Target, brain fatty acid-binding protein from catfish (Siluroidei): MEAFFASWKTVKSENFDNYLKVIGLNDELRSVANVIKPVYTFSQEDDIVVFKTQTIVSEHEIRFTLGEEFDDKALDGRVCKTVITLDGDKLIQVQKWDSKEATEVREIQDGKLIMTLTCDEVTAVIICEKV

Starting binder, a nanobody: EVQLVESGGGVVQPGGSLRLSCVASRITESLKRMAWYRQTPGNQRDWLATILKGDITTYADSVKGRFTVSRDNAKNTVYLQMNSLRPEDTALYYCRDYLRDYWGQGTLVTVSS

Here is the predicted structure of the unmutated complex.
């Protein structure tokens, strides 16, 4: 978990627009999401993990304990039940809303944060560099 | 209360140009994320363009290269420059604050021979 504690700036994405379509974003939200470059920050306060997402238009924070489900209202407006677990060196996030499920796998490769997002068999990759 | 007032609509020939204006009143920071939409009778409003903080812009595929959104923060105004207009661009044009609670009354654009 300690390898993730840093700030990470988005530098590249692959197939992100198609992922956004399947999770249900309208044309405007997808278009905005494709032009913003979020900075993601992991930190810890005692036993609580704090995850912040910062963009030029918004800021979002979740606070969680590994393995414990929590309620989250995502930046895109989805009201989700979310669980985040650590499996070896991979941080695995599962979000559920309505009858849909999305999985995000985060891992550190060569000092970069690699985020693999999957919903309805559509997979996107986001690559972030340490700030 | 926030008010958005569109203007600049009118009748123009195919291939022509118009510049629409959207003036925001009673808002000190309302122009951070603004969008243009249009609507034809019997249809949903279609998103056209969005301008974000830092003048980052994005466009629907149907208007890329023809329409340009810009703003003048000193005048609390957002503009939509429309070039190479076509008959299918005939519509009522709206500006919108990102919060979805704020829409203008619309300005009519007619592109006709």
């Amino acid at each position: 978990m300690e390898a993730f504690f840093a700030s990470w700036k988005t530098v590249k994405s692959e197939n992100f627009d198609n992922y956004l379509k399947v999770i249900g974003l309208n044309d405007e939200l997808r278009s905005v999401a494709n032009v913003i470059k979020p900075v993601y920050t992991f930190s810890q306060e005692d036993d609580i993990v704090v995850f912040k997402t910062q963009t030029i238009v918004s800021e979002h924070e979740i606070r969680f304990t590994l393995g414990e489900e929590f309620d989250d209202k995502a930046l895109d407006g989805r009201v989700c039940k979310t669980v985040i677990t650590l499996d070896g060196d991979k941080l695995i996030q599962v979000q559920k809303w309505d009858s849909k499920e999305a999985t995000e796998v985060r891992e550190i490769q060569d000092g970069k944060l690699i985020m693999t997002l999957t919903c309805d068999e559509v997979t996107a990759v986001i690559i972030c560099e340490k700030v | 209360e926030v008010q958005l007032v569109e203007s600049g609509g009118g009748v123009v020939q195919p291939g022509g140009s118009l510049r629409l204006s959207c003036v925001a009143s009673r808002i000190t920071e309302s122009l951070k994320r603004m969008a243009w939409y249009r609507q034809t009778p019997g249809n949903q409003r279609d998103w056209l363009a969005t301008i974000l903080k830092g003048d980052i812009t994005t466009y629907a595929d149907s208007v890329k290269g023809r329409f340009t959104v810009s703003r003048d923060n000193a005048k609390n105004t957002v503009y939509l420059q429309m070039n190479s207009l076509r008959p299918e661009d005939t519509a009522l044009y709206y500006c919108r604050d990102y919060l979805r609670d704020y829409w203008g009354q619309g300005t009519l654009v007619t592109v006709s021979s």

The site comprises the target's helical residues Asp27, Glu28, Leu29, Ser31, Val32 and Val35, and its loop residues Ile36, Ile56 and Val57. At the start, the binder's framework supplies Tyr37, hydrogen-bonded to Glu28, and Trp47, lying against Asp27, Glu28 and Ser31. Its CDR2 supplies Thr50, Leu52, Ile56 and Thr58. Numbering is sequential along each chain, not by an antibody scheme.

All structures and outcomes here come from computation, not from an assay. Each step makes replacements in the parent, the best design up to that point.

The predicted binding outlook for L52R+Y59T+R96W is strongly negative. In the parent, CDR2's Leu52 rests on the target's Val32, Ile56 and Val57, whereas Tyr59 only grazes Ser31 and CDR3's Arg96 has no steady partner. The variant cannot be placed reliably. A charge in that nonpolar patch is a plausible cause, though the replacements are not separated.

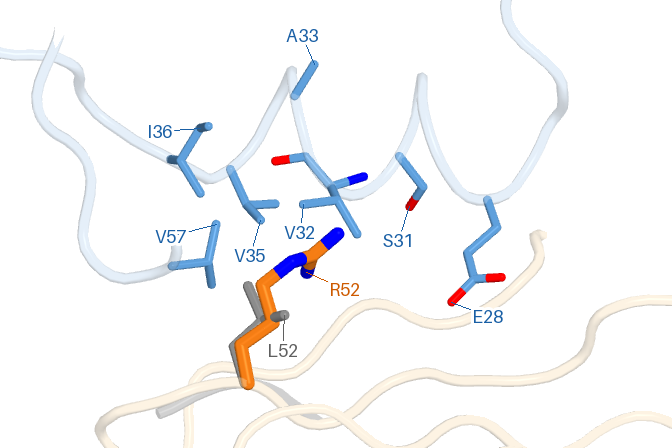
L52R laid onto the parent's pose near target Val32, Ile36 and Val57, with the old side chain gray, the new one orange and target residues blue. Each close-up shows one of several predicted models, with close polar atoms joined by dashes; only those that persist from model to model count as bonds in the text.

Predicted affinity following T58Q falls sharply from the parent's. The binder's Thr58 hydrogen-bonds to target Ser31 and fits against Ser31, Val32 and Val35. With glutamine, no dependable complex emerges, suggesting that a longer polar side chain fits poorly so close to the helix.

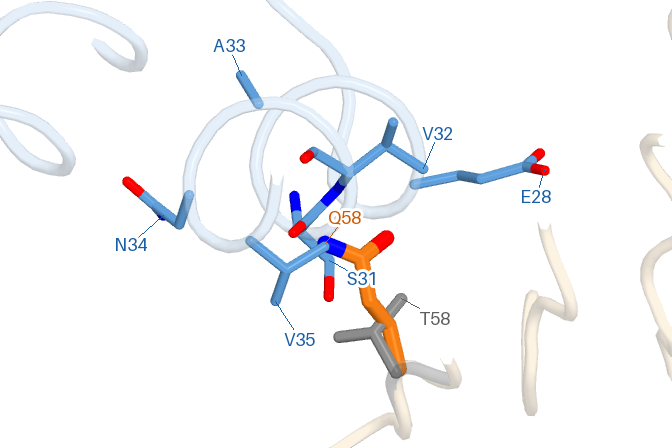
T58Q laid onto the parent's pose beside target Ser31, Val32 and Val35.

Grafting L52S onto the parent greatly loosens its modelled grip. This replacement alone leaves the binding mode uncertain. Serine is small and polar, and probably cannot cover the target's Val32, Ile56 and Val57 as leucine does.

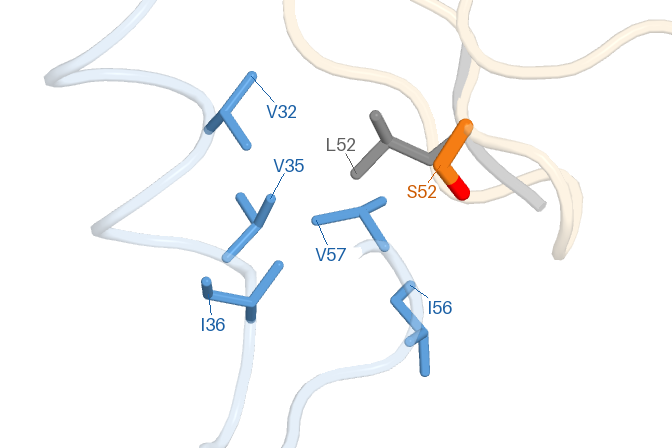
L52S laid onto the parent's pose near target Val32, Ile56 and Val57.

In the T50R+L52H+T58S variant, predicted recognition of the target is far poorer than in the parent. The replacements alter Thr50, which hydrogen-bonds to target Glu28, along with the nonpolar contacts of Leu52 and Thr58. Arginine could in principle pair with glutamate, but no convincing arrangement appears, and the blame cannot be divided.

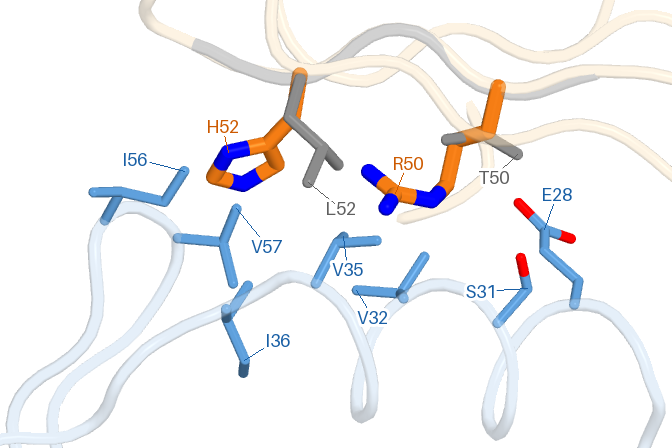
T50R and L52H laid onto the parent's pose near target Glu28, Val32 and Val57.

The L52A+Y59H+R96S variant is expected to lose much of its affinity. Its position on the target is unresolved. Since the binder's Tyr59 and Arg96 make little contact in the parent, the likeliest cause is that alanine, although nonpolar, is too short to stand in for Leu52.

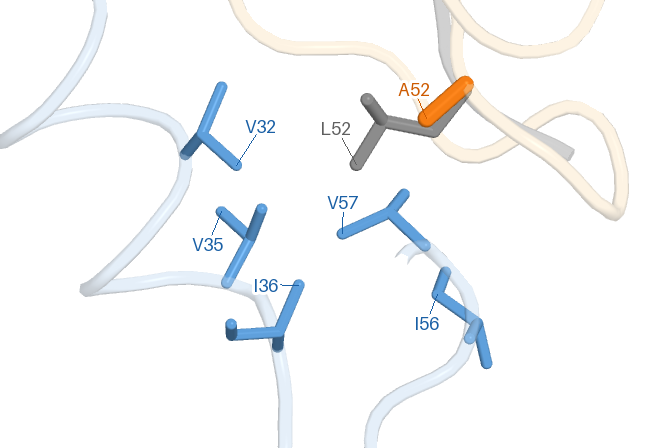
L52A laid onto the parent's pose near target Val32, Ile56 and Val57.

For I56W, the computed outlook is strongly negative. The binder's Ile56, in CDR2, leans on the target's Val35 and Ile56. Tryptophan keeps the position hydrophobic but yields no trustworthy pose, perhaps because its broad ring is hard to accommodate.

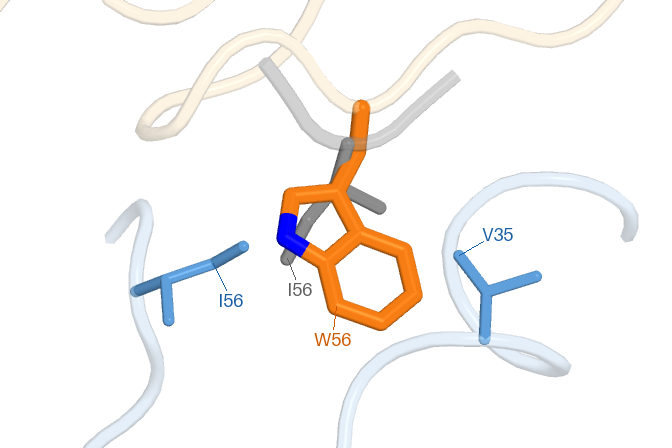
I56W with target Val35 and Ile56.

Predicted affinity following T58V increases, and this variant becomes the parent. Valine has nearly threonine's shape, with a methyl in place of the hydroxyl. It gives up the hydrogen bond to target Ser31 and the contact with Val32, but still sits against Ser31 and Val35. The hydrogen bond is thus dispensable, and a compact nonpolar group seems to suit the neighboring valine better.

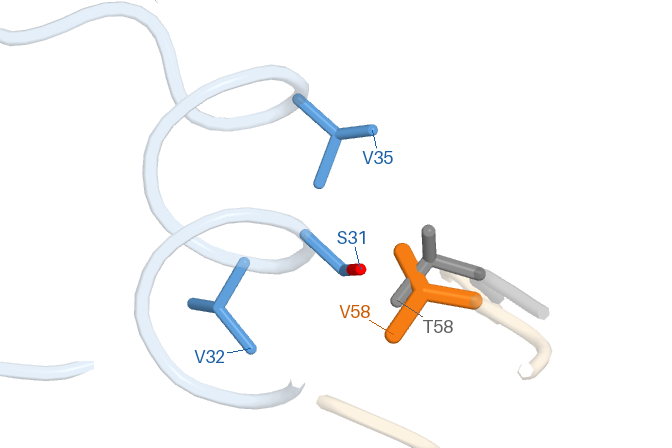
T58V with target Ser31, Val32 and Val35.

Introducing A35N+V58K+Y98F greatly weakens the parent's modelled hold. Beforehand, CDR1's Ala35 just reaches target Glu28, CDR3's Tyr98 lies against it, and Val58 meets Ser31 and Val35. Afterwards no reliable complex forms. A long, charged lysine at 58 would echo the trouble with glutamine, but the other replacements may contribute.

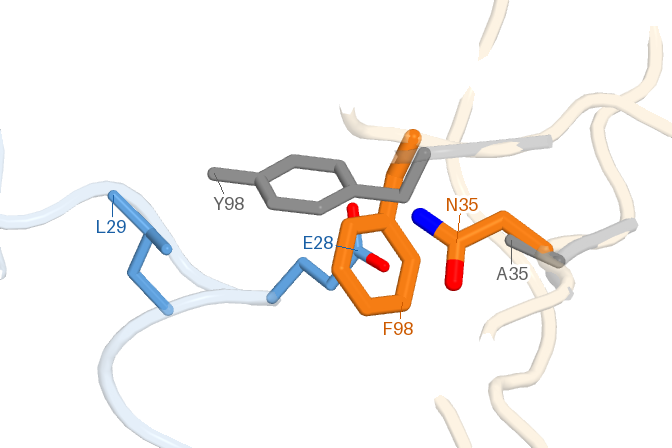
Y98F and A35N laid onto the parent's pose near target Glu28 and Leu29.

In the D55G variant, predicted recognition is much poorer. The binder's Asp55 has no lasting contact with the target, so contacts do not explain why the pose becomes uncertain. A second glycine beside Gly54 may make CDR2 too flexible.

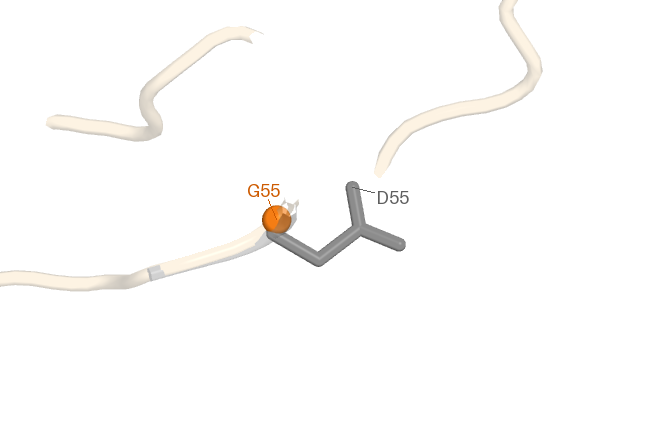
D55G laid onto the parent's pose, with no target residue close enough to be drawn.

The R33H+A35P+L52Q variant is predicted to lose affinity heavily. In the parent, CDR1's Arg33 brushes the target's Glu28, Leu29 and Val32, and Ala35 brushes Glu28. The variant finds no settled placement. Glutamine makes position 52 polar and proline may distort the strand at 35, so either could be responsible.

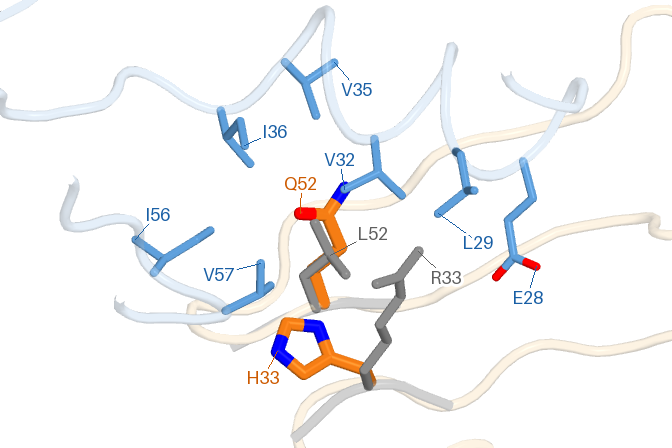
L52Q and R33H laid onto the parent's pose near target Glu28, Leu29, Val32 and Val57.

The modelled outlook for I56P is strongly negative. Proline removes the isoleucine side chain that meets the target's Val35 and Ile56, and it constrains the CDR2 backbone. No dependable pose results, suggesting that this parent relies on that packing or loop shape.

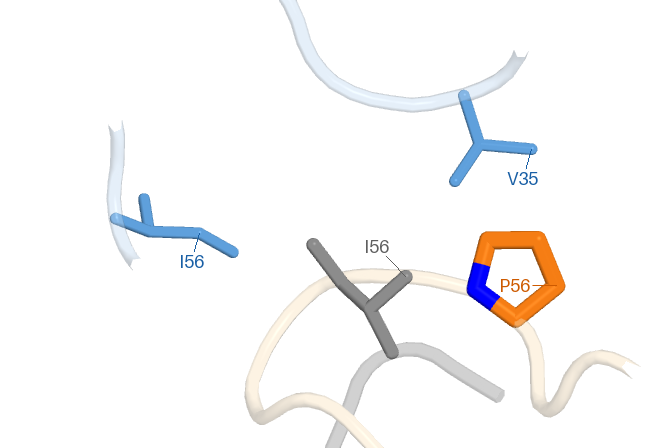
I56P with target Val35 and Ile56.

Predicted affinity following R33W+K53L+I56P rises greatly, and these replacements are carried forward together. Where Arg33 made only glancing contact, Trp33 hydrogen-bonds to target Glu28 and covers Glu28, Leu29, Val32 and Val57. The binder's Tyr98 also gains contact with Leu29. Leu53, like the lysine before it, only skims target Ile56, and Pro56 only skims Val35.

Tryptophan is the most plausible source of the gain, since its ring NH can serve the carboxylate while its face covers nonpolar side chains, but it is never tested alone. The proline that fares badly by itself is tolerated in this company.

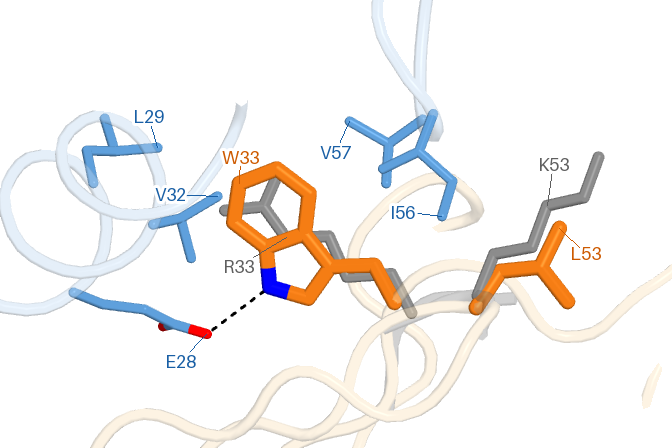
R33W and K53L with target Glu28, Leu29, Val32, Ile56 and Val57.

Grafting A35L onto the new parent greatly loosens its predicted grip. Leucine, like alanine, hardly meets target Glu28, but its neighbors change. The binder's Trp33 and Thr50 lose their hydrogen bonds to Glu28, and Trp33 no longer packs against it. New Tyr37 packing and an Arg96 salt bridge to Glu28 do not compensate. The extra bulk apparently disturbs the arrangement around the glutamate.

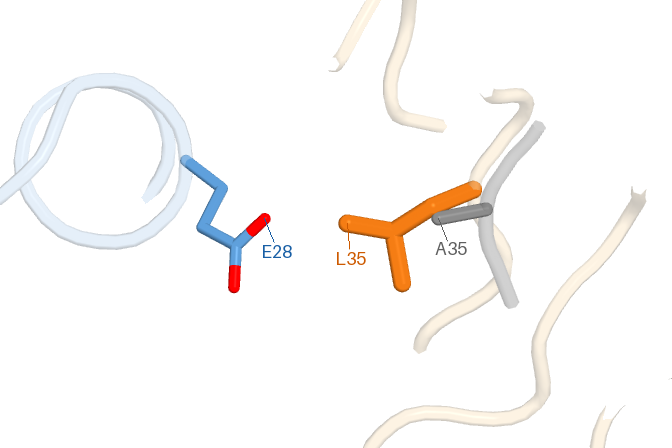
A35L with target Glu28.

In the K32Y+T50Q+Y98S variant, computed recognition is far poorer than in the parent. The binder's Lys32 had rested on target Val57, Thr50 had bonded to Glu28, and Tyr98 had covered Glu28 and Leu29. The variant has no credible pose. Lengthening residue 50 and removing the ring at 98 could both upset the surroundings of Glu28.

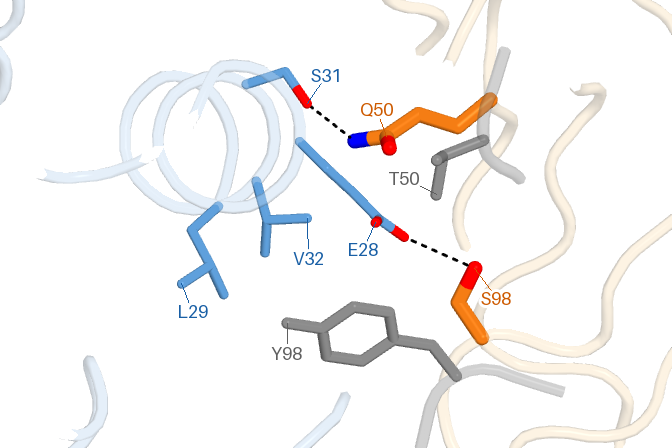
T50Q and Y98S with target Glu28, Leu29, Ser31 and Val32.

The G54R variant is expected to lose affinity. CDR2's Gly54 has no steady contact, and arginine merely grazes target Ile56. Elsewhere, the binder's Tyr37 gains packing on Glu28 and Thr50 on Val32, while Trp33 loses its packing on Glu28. Replacing glycine may reshape the loop and shift the binder's seating.

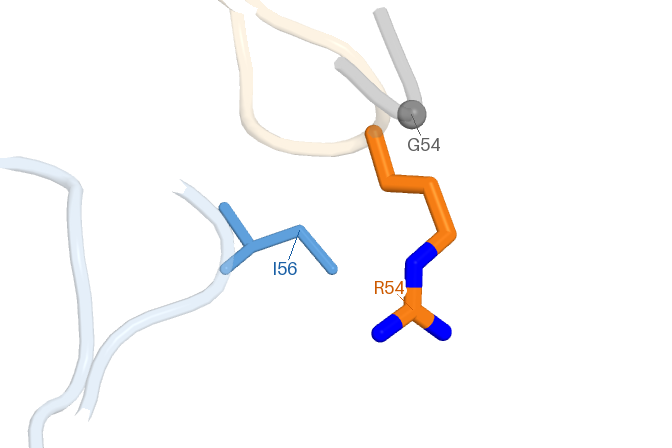
G54R with target Ile56.

For G54A+Y98L+L99F, the predicted outlook is strongly negative. The set removes the glycine again, takes away the Tyr98 ring that lies on target Glu28 and Leu29, and enlarges CDR3's Leu99, which lightly touches Val57. The complex cannot be modelled with confidence, and no single replacement can be blamed.

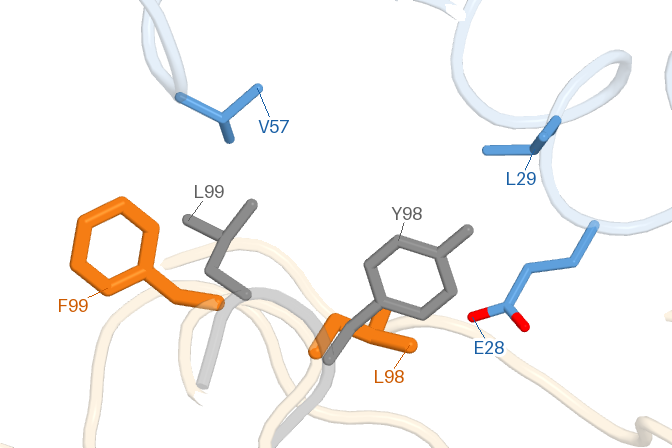
Y98L and L99F laid onto the parent's pose near target Glu28, Leu29 and Val57.

The best design overall carries R33W+K53L+I56P+T58V. It has a confidently modelled interface and is predicted to bind far better than the start: EVQLVESGGGVVQPGGSLRLSCVASRITESLKWMAWYRQTPGNQRDWLATILLGDPTVYADSVKGRFTVSRDNAKNTVYLQMNSLRPEDTALYYCRDYLRDYWGQGTLVTVSS

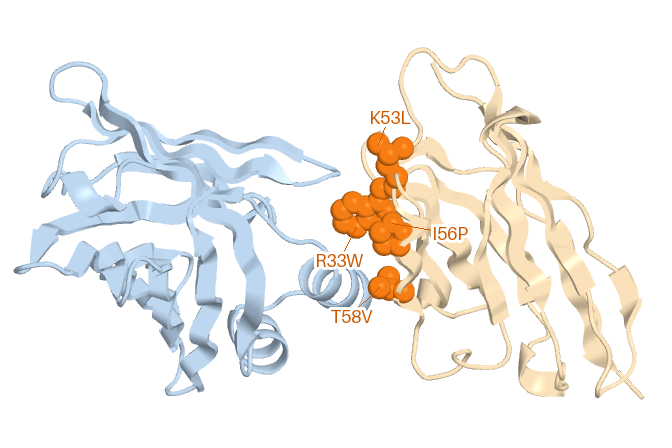
The final complex, with the target pale blue, the binder pale orange and side chains that differ from the start as orange spheres.

The predictions favor a binder that offers target Glu28 neutral hydrogen-bond donors and covers the nonpolar surface beside it. Trp33, Tyr37 and Thr50 supply the donors, with Trp33 also spanning the target's Leu29, Val32 and Val57. The binder's Trp47 lies along Asp27, Glu28 and Ser31, Tyr98 covers Glu28 and Leu29, and Lys32 rests on Val57, though none of these is varied alone. Binder position 52 favors leucine against target Val32, and position 58 a compact, nonpolar valine against Ser31 and Val35.

The predictions argue against small or polar residues at binder position 52, long polar ones at 58, and added bulk at 35, even when it brings a salt bridge elsewhere. Gly54 and Asp55 are best kept despite their lack of steady contact. At binder position 56, tryptophan fares poorly, and proline is supported only alongside Trp33 and Leu53.